Antibody Fv substitutions against a phage tail assembly protein

Target, a phage tail assembly protein: MANEVSGAAGATSTSRVFELERPFEYRGARYHSLTAREPKVRDLREFLKNVDRDSIAAMEKVLSNLTEVDEKIIAEMSIPDFAVMKKWFEGFLKPMISDSED

Starting heavy chain (HC) and light chain (LC), each numbered sequentially: VH: EVQLVQSGAEVKKPGSSVKVSCKASHGIFSFIILSWVRQAPGQGLEWMGVIVKLKDTTNYAQKFQGRVTITADESTSTAYMELSSLRSEDTAVYYCARNLFFSNDGGIAYWGQGTLVTVSS VL: NFMLTQPHSVSESPGKTVTISCTRSSGSIGRRYVQWYQQRPGSAPTTVIYEDNKRSSGVPDRFSGSIDSSSNSASLTISGLKTEDEADYYCQSAGRKPHELVFGGGTKLTVL

Backbone model:
Amino acid sequence: MANEVSGAAGATSTSRVFELERPFEYRGARYHSLTAREPKVRDLREFLKNVDRDSIAAMEKVLSNLTEVDEKIIAEMSIPDFAVMKKWFEGFLKPMISDSED
Amino acid sequence: EVQLVQSGAEVKKPGSSVKVSCKASHGIFSFIILSWVRQAPGQGLEWMGVIVKLKDTTNYAQKFQGRVTITADESTSTAYMELSSLRSEDTAVYYCARNLFFSNDGGIAYWGQGTLVTVSS
Amino acid sequence: NFMLTQPHSVSESPGKTVTISCTRSSGSIGRRYVQWYQQRPGSAPTTVIYEDNKRSSGVPDRFSGSIDSSSNSASLTISGLKTEDEADYYCQSAGRKPHELVFGGGTKLTVL
């Protein structure tokens, strides 16, 4: 039986468990859920620093940091499961984008 | 590496419309901020408008307000610029161009190859 | 909005240094980043300088950008001029609308 891996959810007061529609195995560990902490300004700043160069890699990196799961493991997620986490993260990012005149 | 590939050249009559496409390769399309910039023969660069995909918002230069429509189709990773009521002075090369993502203070990171639109009677 | 004024043309000999100016008509040049684009004949523009003075990947370090608050202008400096530097150059700063771009009128650089 592969090991279940969860991020450091107990380190924050707001965490979300993502149950995977397509569980997967990577190097002897089985992943059927991922637990992500809520992003902070630092996480959004790091994402924005990289997003223009390679938005997929930037998303993999930020999800890796939020879940405390290696980027190579994030890269093994099904596209539908990745899209759920991506959409959740986008909700935090939208307020950071200017839509006002200055 | 991000690439922006535009549709081919077009010849149009005055009073008609043109719709130019811009396919974005690589990356997550919802993070695209895409400007349209045109260049008449022998002239400089002129900003027409922008789409911010994450918010599904557009802003247009006052000169083109009412004639230009910028849209995007996430399923095909393609943006479109439609310019209506064409005049001879709309003859130009039309570029799609990717803005830097999060800042009003940024510029263009990547340019498409350009699409020549010729308006003649 | 404001205007960015560039000289219409500049010329200089290979190996020499040229500076192309970009003067802002109102508001401080220093409040918003300035980008520089190179456009060779028949080609799309490419970004050579962003955020005032940062070179895009693959741009030789003989290209540099600077800001002069006293003249309210930005400058693109190209040292060690080569014939392949012959192109049109545009400065750009952000306008008032979200993600709006304001371009200078462009400068034709001739390398004689």

All structures and binding outcomes here are computed predictions, not measurements.

1. What do HC S30K and LC K97Q do to the starting design? They are predicted to impair binding severely. HC Ser30 hydrogen-bonds to target Glu90, while LC Lys97 only grazes target Glu101. The variant has no reliable pose, so the cause is unclear.

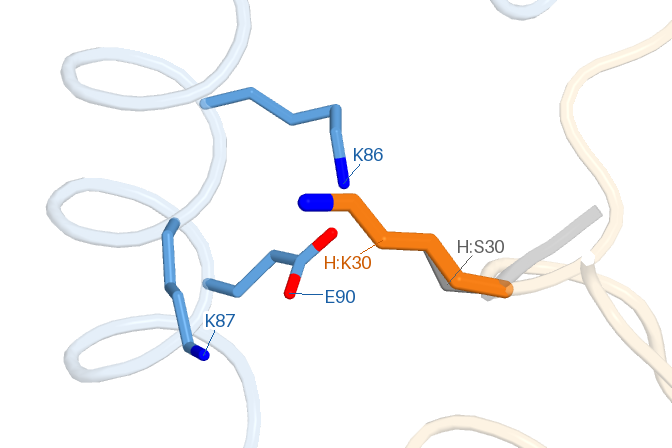
HC S30K, overlaid on the earlier pose, with the old side chain gray, the new one orange and target Lys86, Lys87 and Glu90 blue. Only one of the repeated predictions is pictured each time, with dashes for its possible hydrogen bonds; the text goes by what most predictions agree on, which may be fewer bonds.

2. How do HC R98Y and LC P98L fare? Predicted binding is far weaker, and the complex cannot be modelled confidently. HC Arg98 forms a salt bridge with target Asp52, which neutral tyrosine cannot replace. Removing LC Pro98 may also disturb packing against target Asp99 and Ser100.

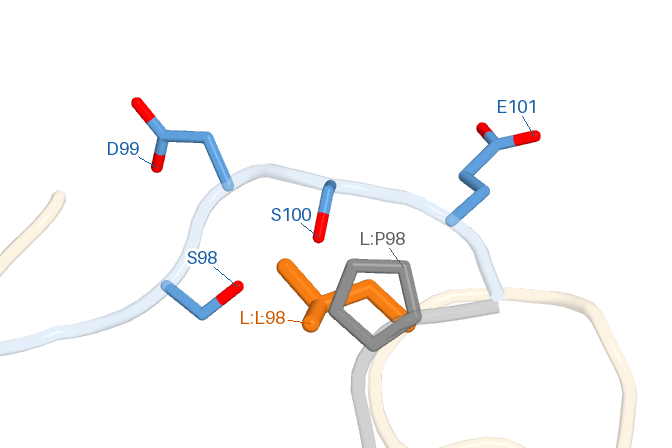
LC P98L beside target residues Ser98 to Glu101.

3. What follows from HC F101R with LC P98Q? The predicted effect is strongly negative, with no dependable pose. HC Phe101 rests against target Leu48, Val51, Leu93 and Ile97, a hydrophobic patch probably ill suited to a charge. The LC proline's packing is again at stake.

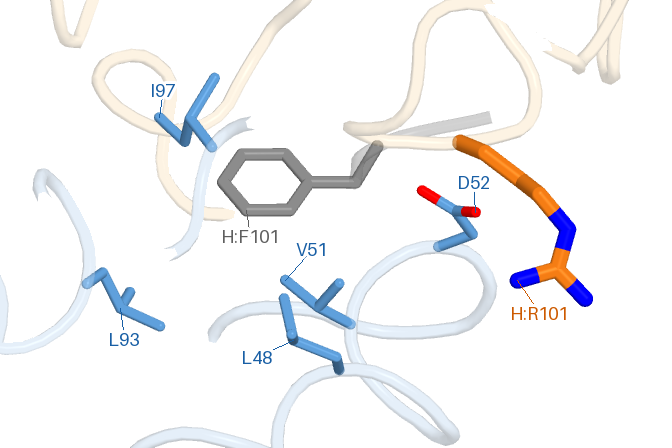
HC F101R with target Leu48, Val51, Leu93 and Ile97.

4. How do HC F102P and N104R compare with the start? They greatly outperform it in silico and enter the parent sequence. Proline keeps the contact with target Leu48 and adds Met96. Where asparagine hydrogen-bonds to target Ser98, arginine packs there, bonds to the Ser100 backbone and pairs with Asp102. A long, positive side chain plausibly suits this acidic tail, though either substitution could drive the gain.

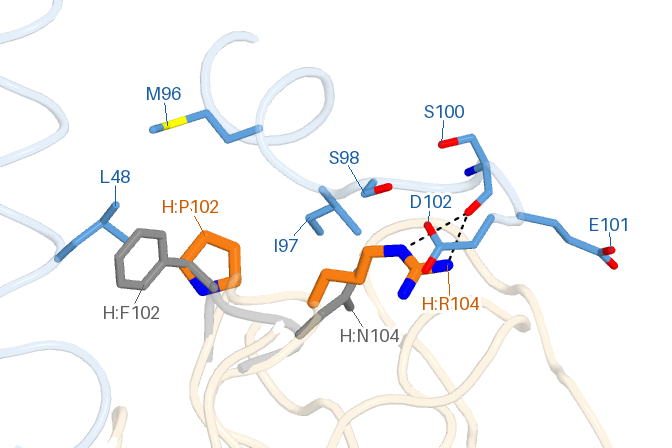
HC N104R and F102P with target Leu48, Met96, Ser98, Ser100 and Asp102.

5. What happens with HC I28M and R104P? Predicted binding is much weaker, and the pose is uncertain. HC Ile28 nestles against target Ser55, Ile56, Met59 and Lys86. Methionine may fit differently, and proline cannot supply arginine's bonds to the tail.

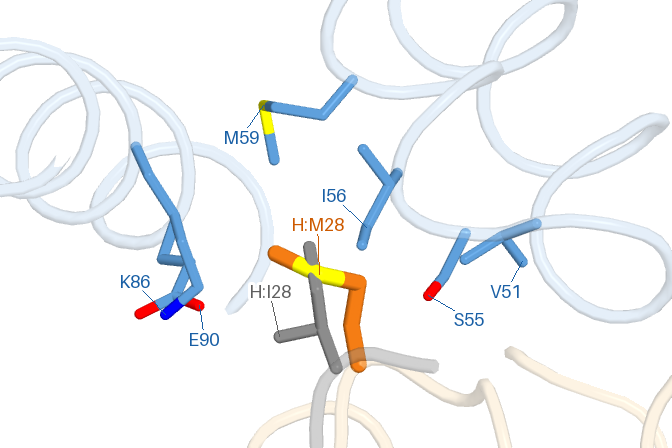
HC I28M among target Ser55, Ile56, Met59 and Lys86.

6. What is the effect of HC N99D with Y110D? The pair underperforms badly in silico, with no trustworthy pose. HC Asn99 brushes target Asp52, and HC Tyr110 packs against it and bonds to its backbone. Two more carboxylates would probably repel it.

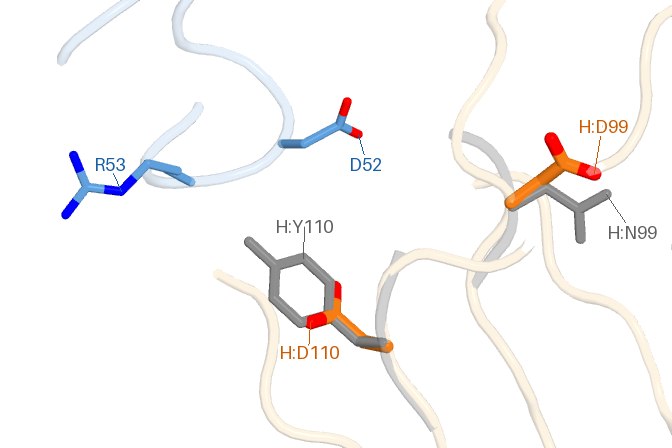
HC Y110D and N99D, overlaid on the earlier pose, near target Asp52 and Arg53.

7. What if HC Y110D comes with LC P98N instead? The predicted effect is negative. Aspartate loses tyrosine's hold on target Asp52, while asparagine trades proline's packing for a backbone hydrogen bond with target Asp99. A salt bridge gained between HC Arg98 and target Asp52 apparently cannot compensate.

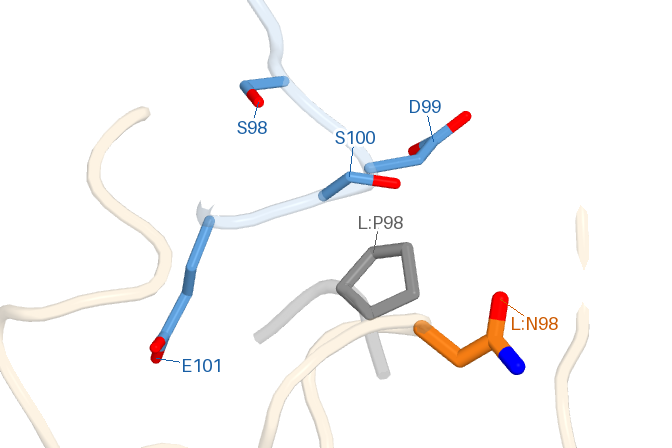
LC P98N beside target residues Ser98 to Glu101.

8. Where do HC G27Y and LC R96G lead? Predicted binding is weaker. Tyrosine packs against target Ser55, but glycine keeps only the main-chain bond to target Asp102, losing the one from arginine's side chain. HC Phe31 also loses target Val51, so the cost may be spread out.

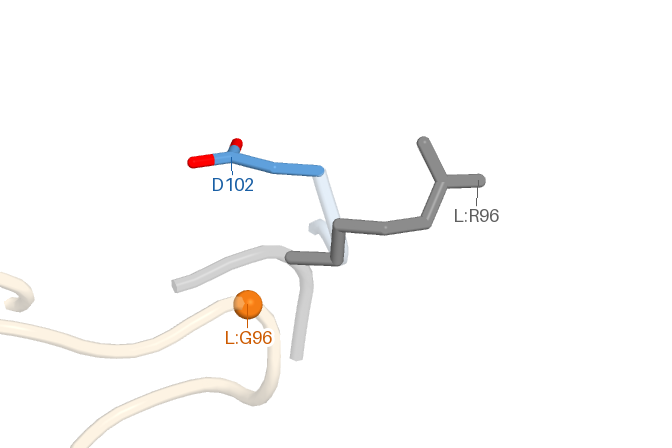
LC R96G next to target Asp102.

9. How do HC I28Y and Y110Q perform? They are predicted to impair binding. Tyrosine touches target Val51 but gives up isoleucine's packing and backbone bond to target Ser55, while glutamine lets go of target Asp52. Either loss could explain the result.

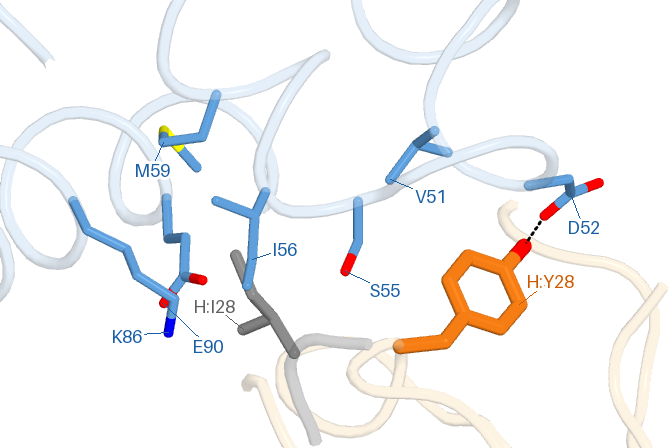
HC I28Y with target Val51, Ser55, Ile56, Met59 and Lys86.

10. What about HC G27V with R104N? This variant underperforms the parent sequence in silico. Valine, like glycine, hardly reaches target Ser55. Asparagine hydrogen-bonds to target Ser98 but misses Ser100 and Asp102, suggesting that arginine's length and charge matter.

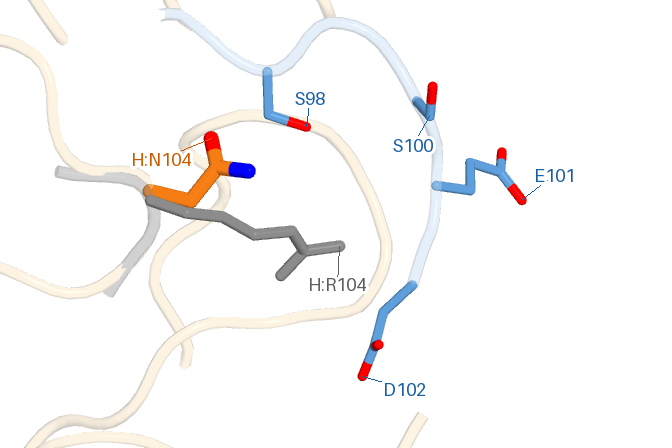
HC R104N with target Ser98, Ser100, Glu101 and Asp102.

11. What comes of HC I32L and L100R? The predicted effect is positive, and both join the parent sequence. Direct contacts do not explain it: position 32 has no consistent partner, and arginine touches target Asp52 less than leucine does. Indirect gains may contribute, as HC Phe101 meets target Leu93 and LC Lys97 pairs with target Glu101.

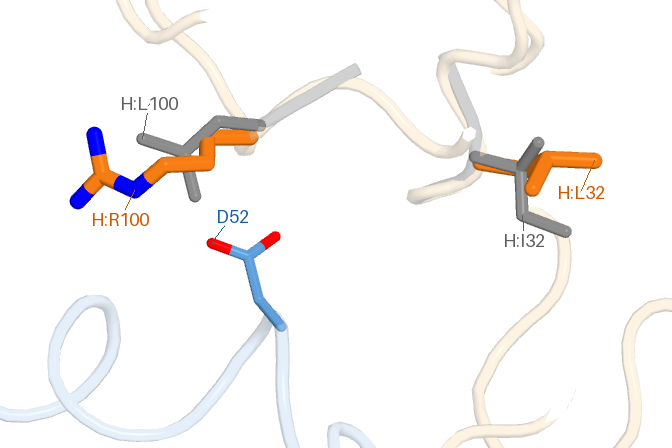
HC L100R and I32L, shown with target Asp52.

12. How does HC R104P fare alongside LC H99F? Predicted binding is far weaker. Phenylalanine packs against target Ile97, which histidine only skims, but proline forfeits the bonds to target Ser100 and Asp102. LC Arg96 and Lys97 lose tail contacts too, making a loosened tail the likely cause.

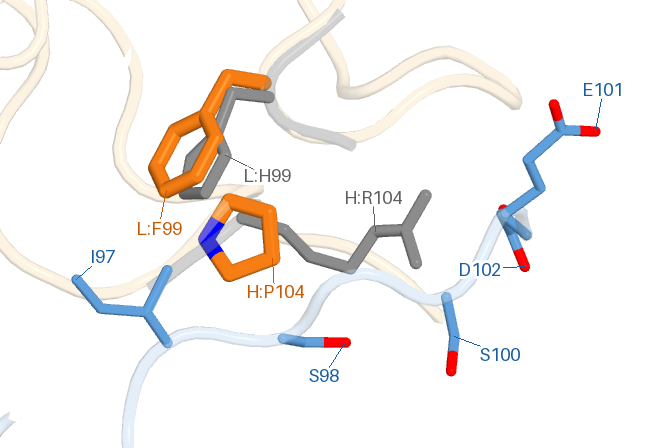
HC R104P and LC H99F with target Ile97, Ser98, Ser100 and Asp102.

13. What do HC F31L and P102W bring? Predicted binding is essentially unchanged, so the parent sequence stays. Leucine keeps target Phe47 and Glu90 but loses Val51, Met59 and Leu93, while tryptophan covers the same residues as proline. New bonds, including a salt bridge from HC Arg100 to target Asp52, may offset the losses.

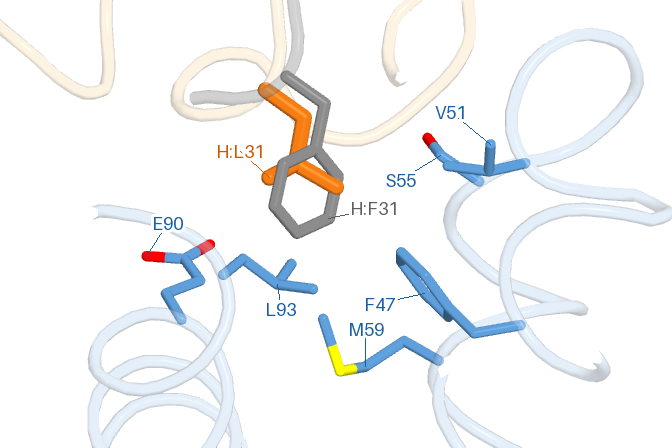
HC F31L among target Phe47, Val51, Met59, Glu90 and Leu93.

14. What happens when HC I28F accompanies R104P? The predicted effect is sharply negative. Phenylalanine retains isoleucine's contacts and adds target Phe82. Proline packs against target Ser98 but again lacks the bonds to Ser100 and Asp102, so it is the likelier culprit.

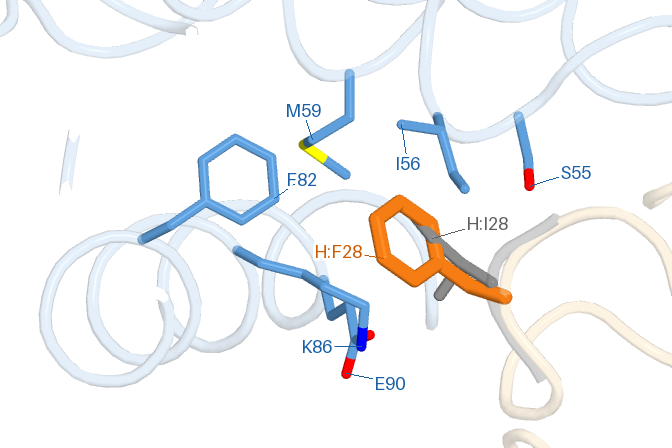
HC I28F with target Ser55, Ile56, Met59, Phe82 and Lys86.

15. How do HC L54V and N99Y turn out? They underperform heavily in silico, leaving the pose unresolved. HC Leu54 lies against target Glu90, Leu93, Lys94 and Ile97. Valine may be too short to span them, or tyrosine may crowd target Asp52, which asparagine merely brushes.

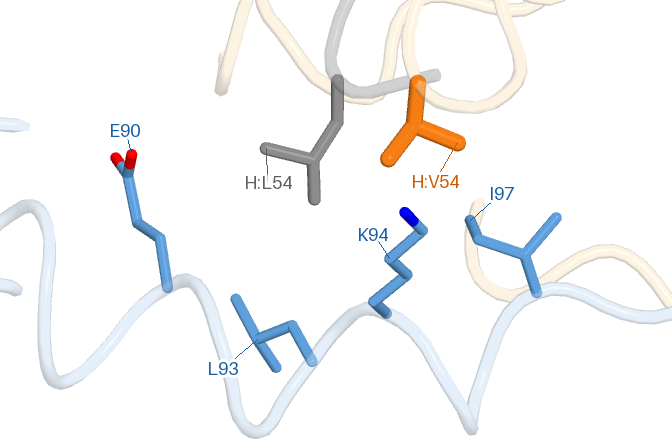
HC L54V with target Glu90, Leu93, Lys94 and Ile97.

16. What results from HC R100S and Y110H? Predicted binding is weaker. Both new residues hydrogen-bond to target Asp52, where their predecessors only touch it. That seemingly fails to make up for less positive charge nearby, or for the salt bridge lost between LC Lys97 and target Glu101.

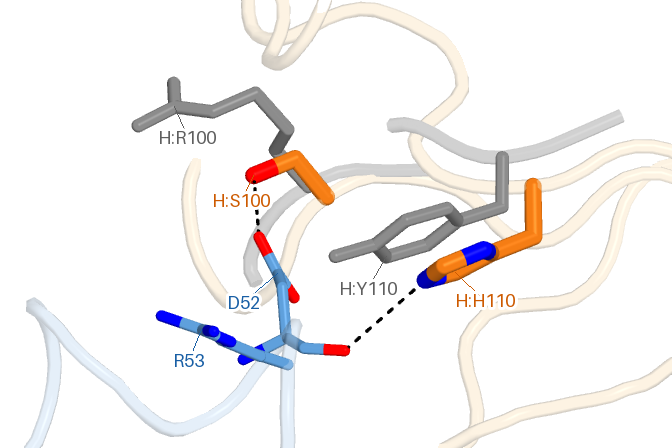
HC Y110H and R100S near target Asp52 and Arg53.

17. What is the outcome of HC L54Q with R104K? They are predicted to impair binding greatly, and no reliable pose emerges. Glutamine would bring a polar amide to hydrophobic target Leu93 and Ile97. Lysine keeps arginine's charge but may not reproduce its hydrogen bonds to the tail.

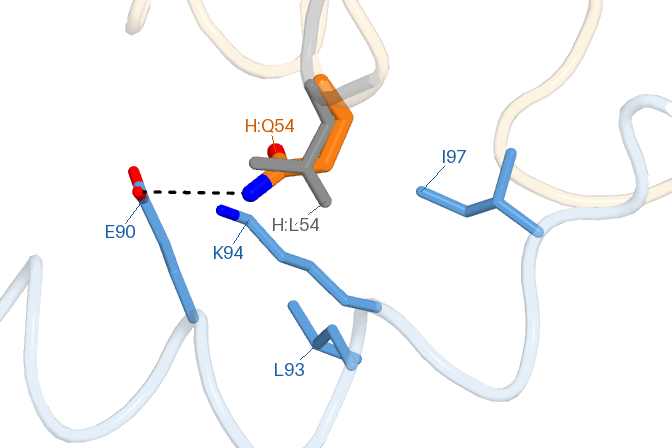
HC L54Q with target Glu90, Leu93, Lys94 and Ile97.

18. What does HC F31L do together with LC H99F? Predicted binding is stronger, and both are kept. Leucine holds target Phe47, Glu90 and Leu93 while releasing Val51 and Met59. Phenylalanine turns a glancing contact with target Ile97 into hydrophobic packing, and HC Arg100 gains a salt bridge with target Asp52. Both gains may help, but neither substitution is tested alone.

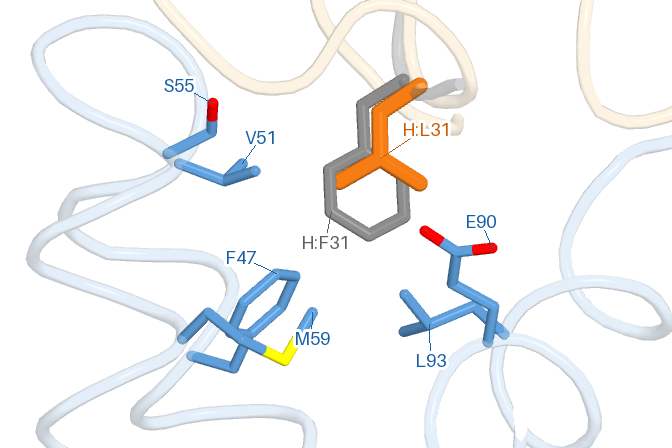
HC F31L among target Phe47, Val51, Met59, Glu90 and Leu93.

The best design comes from round 18 and far outperforms the start in silico. It carries HC F31L, I32L, L100R, F102P and N104R, plus LC H99F: VH: EVQLVQSGAEVKKPGSSVKVSCKASHGIFSLLILSWVRQAPGQGLEWMGVIVKLKDTTNYAQKFQGRVTITADESTSTAYMELSSLRSEDTAVYYCARNRFPSRDGGIAYWGQGTLVTVSS VL: NFMLTQPHSVSESPGKTVTISCTRSSGSIGRRYVQWYQQRPGSAPTTVIYEDNKRSSGVPDRFSGSIDSSSNSASLTISGLKTEDEADYYCQSAGRKPFELVFGGGTKLTVL

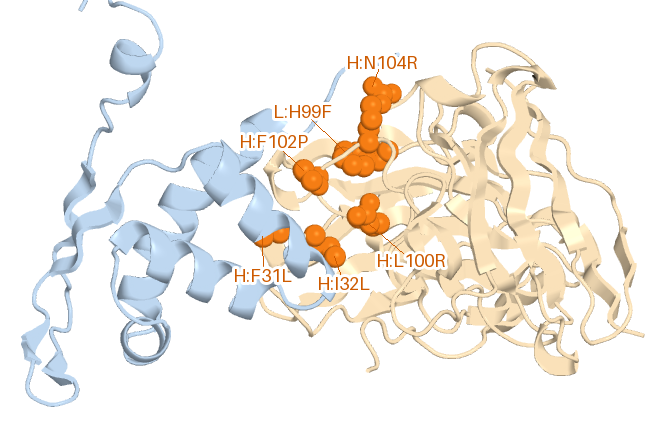
The final complex, with the target pale blue, the binder pale orange and side chains that differ from the start as orange spheres.

The predictions favor a hydrophobic center with positive charge around it. HC Ile28, Leu54 and Phe101 carry much of the packing against the target's helices, joined by leucine or phenylalanine at HC 31 and a nonpolar residue such as proline at HC 102. LC Phe99 covers target Ile97, and LC Pro98 rests on the tail. Target Asp52 is met by HC Arg98 and Arg100, and the acidic tail by HC Lys55, HC Arg104 and LC Arg96.

Because substitutions come in pairs, the cautions are inferences. The predictions argue against acidic residues near target Asp52, polar or charged ones at HC 54 and 101, and replacing HC Tyr110. Every variant that gives up HC Arg104 underperforms in silico, and those with proline there always do so by a wide margin.